The target is Methyltransferase type 11 from Solidesulfovibrio, possibly a single domain of it.

Target sequence: MDDSHKRWQAVREIALDIPAVQLGPYISQSLLKDPKHLLFSLSRYKSAARLLPIDRSARVLELGCSEGLGTLLLAQHAASVLGVDFDAKAIAQAQAFQRSPFAPTFQCADFIGKNFGVFDAVISMDVIEHIEKRHEHAYMETIVDNMDSTGMCIVGTPNITASPYASPASALGHVNLFSAERLYDLLHQYFHNVIVFGMNDEVLHTGFYAMCHYIIVAGFHKK

Starting minibinder sequence: MFLKKVKKAFEKFLKSDQSIETTLDTMYELEKLGEEHYKNPGAFTKEDFDVTSEIFKYLHSKL

In silico complex, binder last:
């Protein structure tokens, strides 16, 4: 009889108190084919979450939440998170995460031009590169119209110089690539204060924008 | 030629006192090298990114 064996069984019973969830197809492809990329994707959400008020007081809107894995991470750092995506199948998968104690919520909608409420932060990661250039301002107006006047905006997108890392499927959907400078200039049309970060893999930094993999820009003080 | 400049900058750092000041100076030099190369014809190769990004992350970790 092995006491360590019995102790491990007791640990399992305590630790496994929430039913397992099935991951959606996009998360599953990332996990099984490129787990490093899944880590980097989650690190971008961790970085965005660090910009939220430390007291977890923010009401957060995420535009383009897909299957909601990043939304769940944001919810751990907020009072509430609403994730919006036009993909009904992705939203159906994301709703499994509402069982979390952090309880993110989800809505299926094509969000351009729509109002979901007034939020302390609007976060949109991996969306703007799929928005045709002529629609950039409609996208930005949607963000601003859903924000409290004292709120913040966070936009994240792959760096245009990092194109060698794009898969063929990603490259097909990338219709509007940004440099750090161009994304700064766009947000500066809507916000008095704009801060630029770069990411290389999981590392968040400032400077070195020509060779960062990913750009995160935060806007404050609506014009 | 871009990677030769990057590796040379890092070799100079390795021979230095590796203080916060020389770490920041080297990170700034990498930033300038990247900006100059980006302005010229031709994109960064995957090797350019892979090597330079690892060096930058190493320097960043020392801060």
């Amino acid at each position: 009889m092995d006491d360590s064996h019995k102790r491990w069984q007791a640990v399992r019973e305590i630790a496994l108190d929430i039913p397992a969830v099935q991951l959606g197809p996009y998360i599953s492809q990332s996990l099984l084919k490129d787990p490093k990329h899944l880590l980097f994707s989650l690190s971008r959400y961790k970085s965005a979450a660090r910009l939220l008020p430390i007291d977890r007081s923010a009401r957060v809107l995420e535009l383009g939440c897909s299957e909601g894995l990043g939304t769940l991470l944001l919810a751990q750092h907020a009072a509430s998170v609403l994730g919006v995506d036009f993909d009904a199948k992705a939203i159906a998968q994301a709703q499994a995460f509402q069982r979390s104690p952090f309880a993110p919520t989800f809505q299926c909608a094509d969000f351009i031009g729509k109002n979901f409420g007034v939020f302390d932060a609007v976060i949109s990661m991996d969306v703007i590169e799929h928005i045709e250039k002529r629609h950039e301002h409609a996208y930005m107006e949607t963000i601003v119209d859903n924000m409290d006047s004292t709120g913040m905006c966070i936009v994240g997108t792959p760096n245009i110089t990092a194109s060698p890392y794009a898969s063929p499927a990603s490259a097909l959907g990338h219709v509007n690539l940004f440099s750090a400078e161009r994304l700064y200039d766009l947000l500066h049309q809507y916000f008095h204060n704009v801060i630029v970060f770069g990411m290389n893999d999981e590392v968040l930094h400032t400077g070195f924008y020509a060779m960062c993999h990913y750009i995160i820009v935060a806007g404050f003080h609506k014009k | 030629m871009f990677l030769k400049k990057v590796k040379k900058a890092f070799e100079k750092f390795l021979k230095s006192d590796q203080s916060i000041e020389t770490t920041l100076d080297t990170m700034y030099e990498l930033e300038k090298l990247g900006e100059e190369h980006y302005k010229n014809p031709g994109a960064f190769t995957k090797e350019d990114f892979d090597v330079t990004s690892e060096i930058f992350k190493y320097l960043h970790s020392k801060l």

All structures and effects of substitutions described here are computed predictions, not measurements.

## Step 1: A loop proline

Does predicted binding get worse or better when the starting binder takes P41G?

Prediction: Better, most likely. Neither residue at this loop position keeps in touch with the target, so contacts do not explain the gain. Glycine's flexibility may let the neighbouring helices settle more comfortably. The variant becomes the template, the best design so far, on which further substitutions are made.

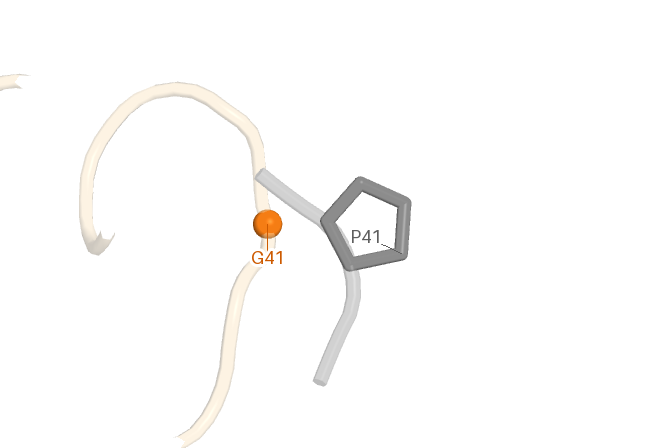
P41G, with old in gray and new in orange; target residues, blue in close-ups, are too distant to appear here. Here and below, any dashes link polar atoms that lie close in one sampled model; only those that persist from model to model count as bonds in the text.

## Step 2: Two alanines and a methionine

True or false: M27A/G34A/F49M and the template are expected to bind about equally?

Prediction: False; the variant is expected to bind worse. In helix 3, M49 keeps phenylalanine's contacts with target A162, Y165 and M211 but loses T161 and H213. In helix 2, position 27 stays off the interface, while A34 settles against target M211. Binder L30 leaves target F208, whose backbone gains a hydrogen bond from binder E31. Lost packing may outweigh the gains, but no substitution is isolated. The template stands.

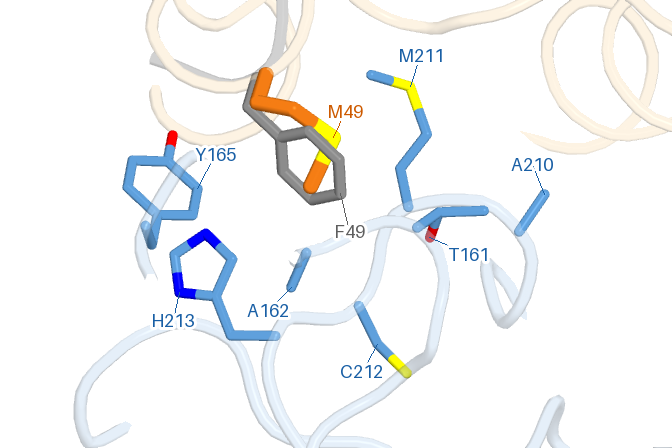
F49M among target T161, A162, Y165, M211 and H213.

## Step 3: The loop and helix 3

Does F44N/D50L/T52I leave predicted affinity intact?

Prediction: No, it drops sharply, and the binder cannot be placed reliably. In the template, F44 rests on target T161, A210 and M211, D50 hydrogen-bonds to target Y165, and T52 lies against target F208 and M211. Removing both an aromatic ring and a hydrogen-bonding side chain plausibly costs too much. None is kept.

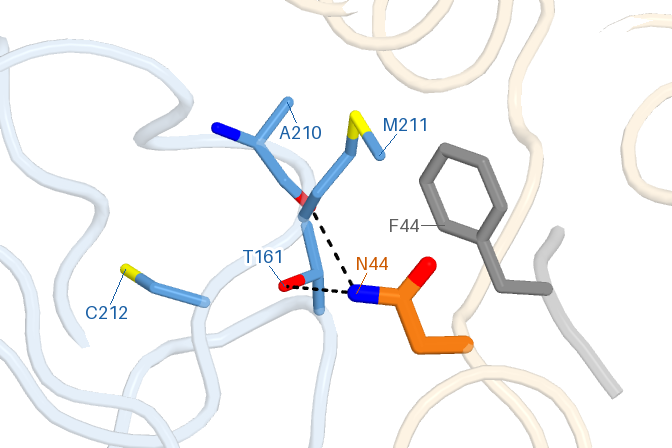
F44N beside target T161, A210, M211 and C212.

## Step 4: A serine hydroxyl

Should S53A be expected to preserve binding or change it?

Prediction: Change it, for the worse. Binder S53, in helix 3, hydrogen-bonds to target N200. Alanine still touches that residue but lacks the hydroxyl, and a new bond from binder E31 to the target's F208 backbone apparently fails to compensate. Serine stays.

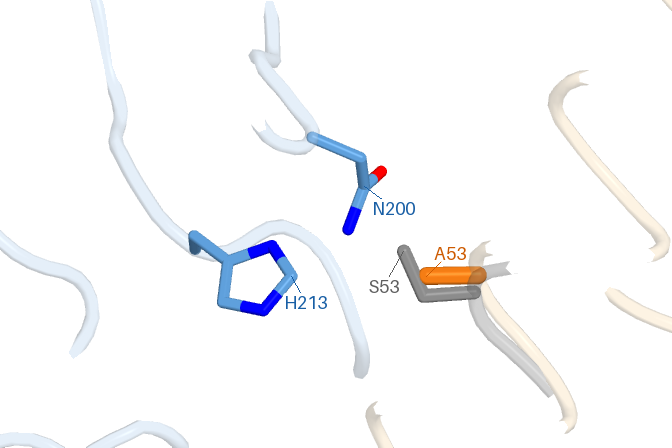
S53A with target N200 and H213.

## Step 5: Two aromatics and a lysine

Is modelled binding worse or better with Y38R/F44V/K57H?

Prediction: Far worse, with no dependable bound arrangement. The template's Y38 and F44 both cover target T161, while its K57 lies along target N200 and V203 and forms a salt bridge with D201. Histidine, shorter and mostly neutral, is a poor replacement in that bridge, though losing the two rings could matter as much. The template is unchanged.

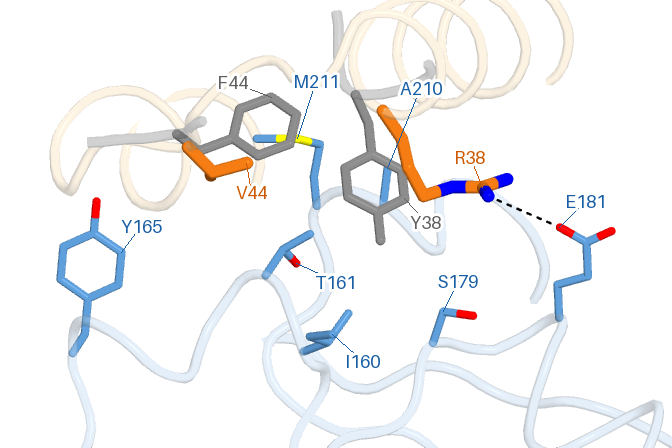
F44V and Y38R near target I160, T161, A210 and M211.

## Step 6: Two acids and a tyrosine

Does E31R/Y38L/D50S make predicted binding worse or better?

Prediction: Much worse, most likely. The template uses E31 against target G207 and F208, Y38 against target T161, and D50 for hydrogen bonds to target Y165. The variant's placement is too uncertain to show which change does the damage, and it is set aside.

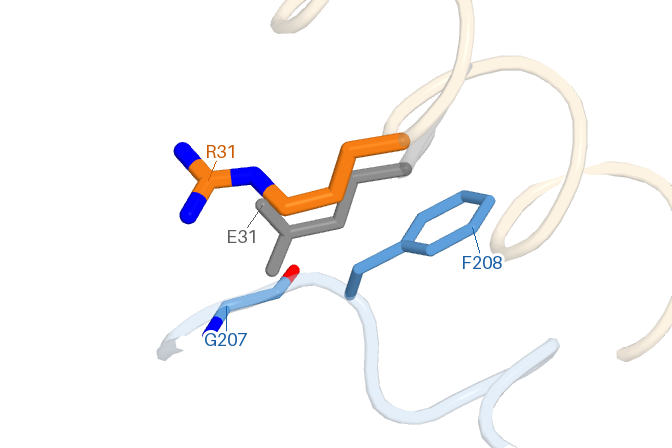
E31R next to target G207 and F208.

## Step 7: Positions 44, 53 and 54

Claim: F44Y/S53K/E54V matches the template in computed binding. True or false?

Prediction: False; it fares far worse and finds no convincing docked position. Valine removes the binder's E54 charge from beside the similarly negative target D201, which might seem helpful. However, lysine may crowd the site where serine bonds to target N200, and tyrosine adds a hydroxyl near the target's nonpolar A210 and M211. The template stands.

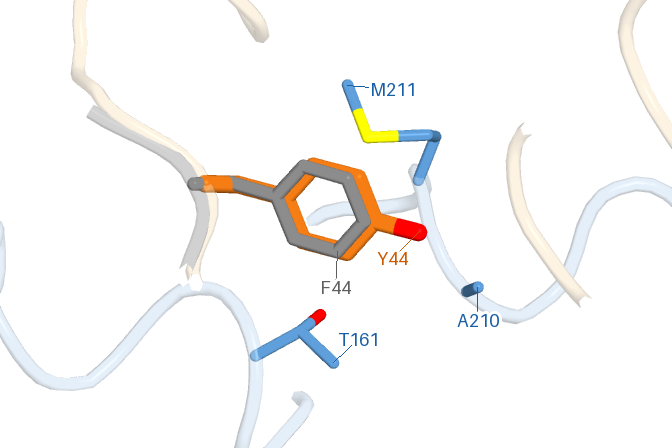
F44Y with target T161, A210 and M211.

## Step 8: Positions 22, 49 and 59

Does predicted affinity stay the same with T22E/F49M/L59V?

Prediction: No, it increases. Binder positions 22 and 59 have no lasting target contact before or after. M49 again keeps target A162, Y165 and M211 while releasing T161 and H213. This time binder S53 gains a hydrogen bond to target H213, and binder D50 adds packing against target Y165.

Flexible methionine may make room for these contacts. Yet F49M also appears in the setback of step 2, so it cannot take the credit alone. All three substitutions enter the template.

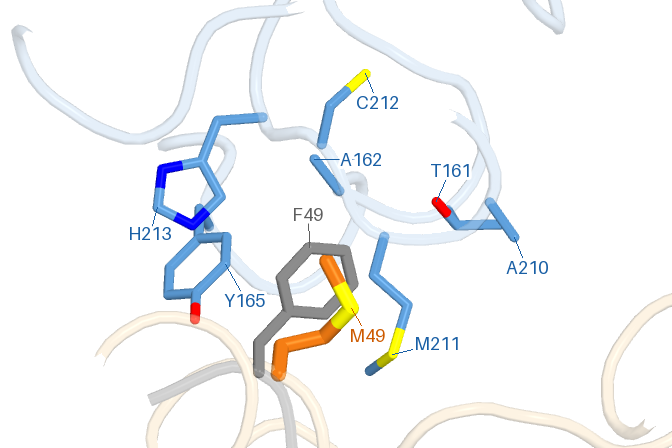
F49M surrounded by target T161, A162, Y165, M211 and H213.

## Step 9: Acid to amide

Would you expect E31Q to leave binding intact or alter it?

Prediction: Alter it, much for the worse. Binder E31 lies against target G207 and F208. Glutamine keeps the G207 contact and adds a hydrogen bond to its backbone, but leaves F208. That contact, or the negative charge, seems worth more than the new bond. Glutamate stays.

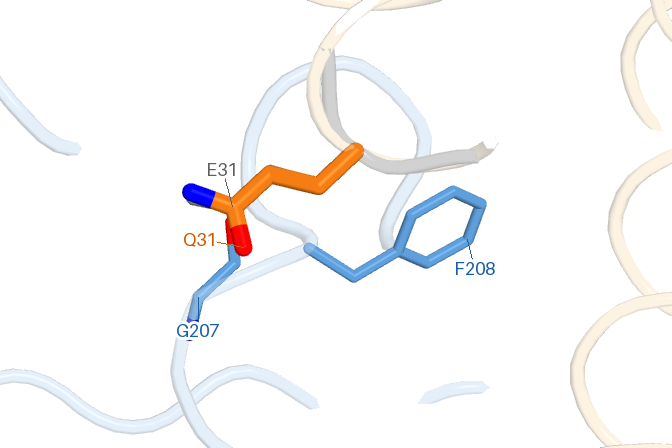
E31Q beside target G207 and F208.

## Step 10: Leucine to valine

Is predicted binding worse or better with L30V?

Prediction: Far worse. Both side chains touch target F208 from helix 2, and binder E31 even gains a hydrogen bond to that residue's backbone, so the contacts leave the drop unexplained. Valine's shorter reach or lower helix propensity may be responsible. Leucine stays.

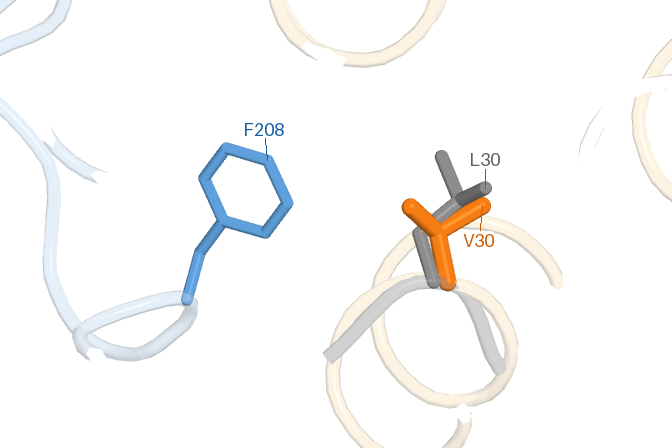
L30V with target F208.

## Step 11: Phenylalanine to arginine

Can you tell whether F56R weakens or strengthens modelled binding?

Prediction: It most likely weakens it greatly, leaving no trustworthy complex. Binder F56, in helix 3, sits against the rings of target H205 and F208. A charged, flexible arginine probably suits this aromatic patch poorly. As the only substitution, it shows that this position matters, and the template keeps F56.

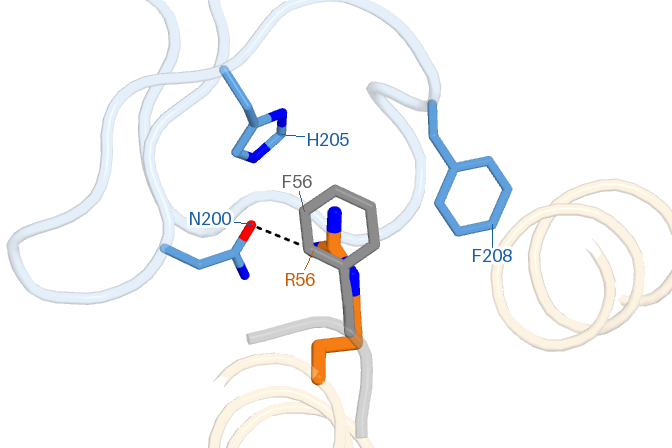
F56R near target N200, H205 and F208.

## Step 12: Positions 38, 46 and 53

True or false: Y38K/K46R/S53A is predicted to bind about as well as the template?

Prediction: False; it does far worse. Binder K38 loses tyrosine's contact with target T161 and only grazes A210. Binder A53 forfeits the hydrogen bonds to target N200 and H213. In exchange, binder R46 stays on target Y165 and bonds to the P164 backbone, and binder E35 reaches target A210. Step 4 suggests that S53A accounts for part of the loss. None is kept.

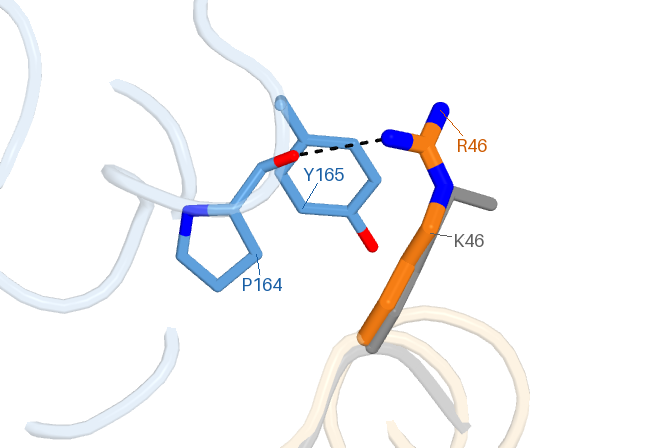
K46R alongside target P164 and Y165.

## Step 13: Three hydrophobic replacements

Does E31W/D48M/F56I preserve computed affinity?

Prediction: No, it falls steeply, and the binder's position becomes uncertain. The template's D48 only brushes target M211, but its E31 and F56 both meet target F208 and have each proved sensitive alone. Bulky tryptophan and ringless isoleucine are therefore the likelier causes. The template is unchanged.

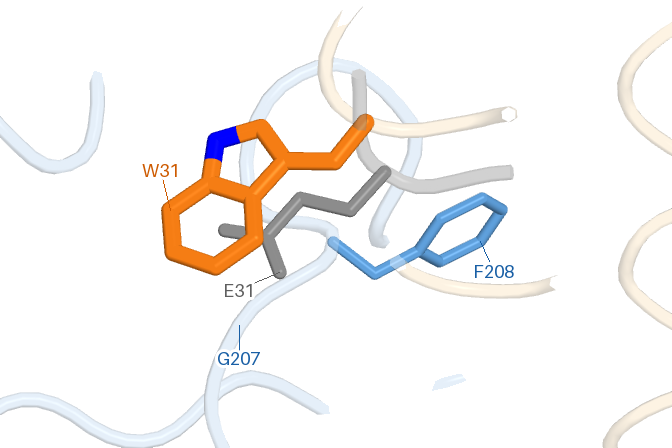
E31W by target G207 and F208, with the variant overlaid on the template's pose.

## Step 14: Positions 44, 49 and 53

Should F44L/M49S/S53Q be expected to leave binding as it is, or change it?

Prediction: Change it, greatly for the worse, with no reliable fit emerging. Binder F44 and M49 share target M211, and shrinking both probably uncovers this hydrophobic patch. Glutamine may also be too long to reproduce serine's bonds to target N200 and H213. The variant is dropped.

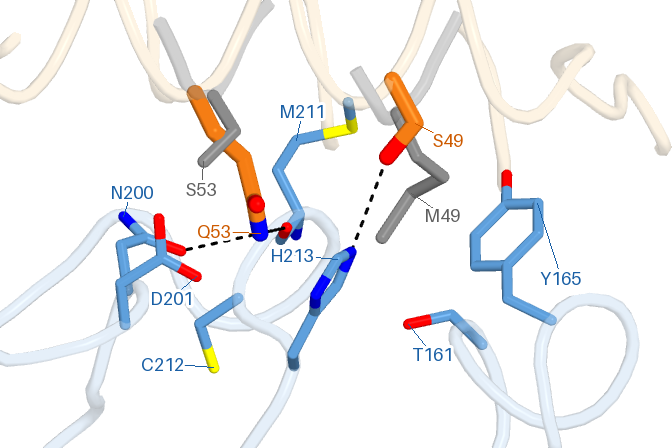
S53Q and M49S among target Y165, N200, M211 and H213.

## Step 15: Tyrosine to leucine

Is binding predicted to be worse or better with Y38L?

Prediction: Better. From helix 2, leucine keeps tyrosine's contact with target T161 and adds A210. A compact aliphatic side chain may fit better against these small, methyl-bearing residues. This suggests that the loss in step 6 comes from E31R or D50S, although the background differs. Y38L joins the template.

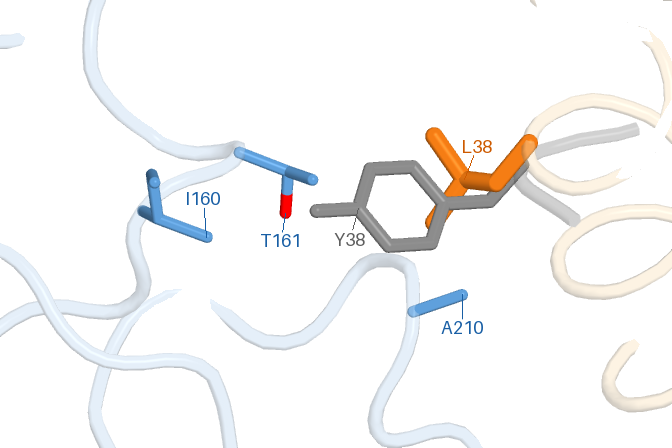
Y38L with target I160, T161 and A210.

## Step 16: A charge reversal

Does modelled binding get worse or better with K46E?

Prediction: Worse, most likely. Both residues lean on target Y165 from helix 3, so the contacts offer no explanation. A positive side chain may suit the electron-rich ring better, or glutamate may repel the binder's own D50 one turn away. Lysine stays.

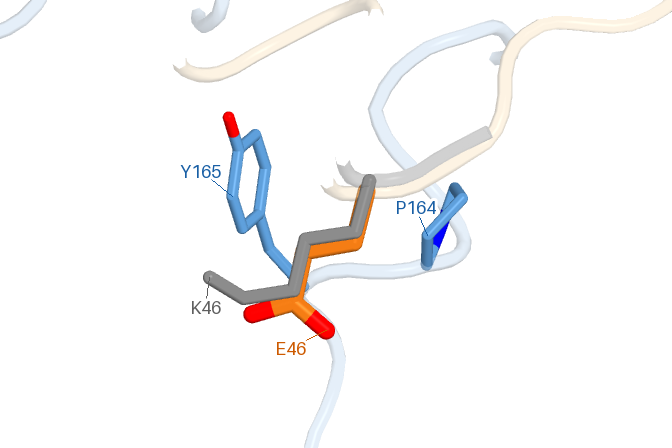
K46E next to target P164 and Y165.

## Step 17: Along helix 3

Claim: D50M/E54H/F56Y and the template have about equal predicted affinity. True or false?

Prediction: False; the variant's is predicted to be far lower. Binder M50 only skims target Y165, losing aspartate's hydrogen bonds. Binder H54 removes the like-charge pairing with target D201 but finds no stable partner. Binder Y56 retains target H205 and F208, and binder K57 gains a salt bridge to target E202. The lost bonds are the clearest suspect, though no substitution is isolated. The template stands.

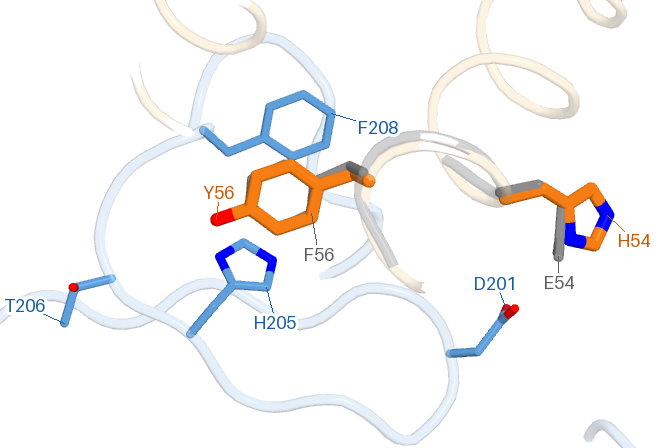
F56Y and E54H near target D201, H205, T206 and F208.

## What the target wants

The best design carries T22E/Y38L/P41G/F49M/L59V. It is predicted to bind far better than the start, through a confidently modelled interface.

Final sequence: MFLKKVKKAFEKFLKSDQSIEETLDTMYELEKLGEEHLKNGGAFTKEDMDVTSEIFKYVHSKL

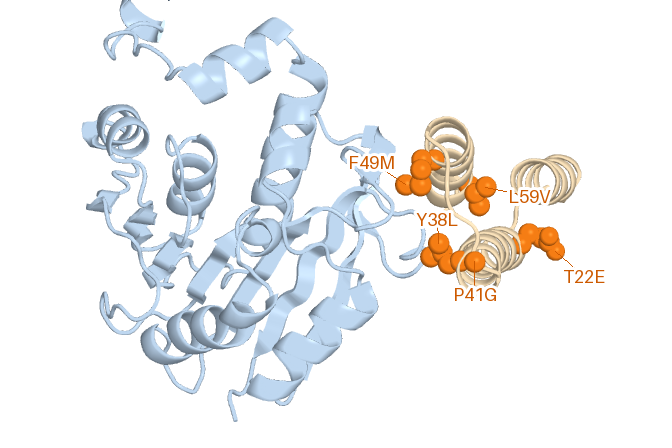
The final complex, with the target pale blue, the binder pale orange and side chains that differ from the start as orange spheres.

The predictions favor covering two largely hydrophobic patches. Around target F208, they prefer binder L30, E31 and aromatic F56, each sensitive to a single substitution. Around target T161, A210 and M211, they favor leucine over tyrosine at binder position 38, accompanied by hydrophobic F44 and M49, with F2 and T52 also contributing contacts.

Among polar contacts, the predictions favor a small hydroxyl at binder position 53 for target N200 and H213, and lysine over glutamate at binder position 46 for target Y165. The best design also keeps D50 bonded to target Y165 and K57 paired with target D201, though these two, like binder F44, are only varied in combinations. Away from the interface, glycine is preferred to proline at binder position 41.

The predictions argue against shortening binder L30, neutralizing E31, placing arginine at position 56 or removing the S53 hydroxyl. A new hydrogen bond or salt bridge does not reliably repay the loss of an existing contact.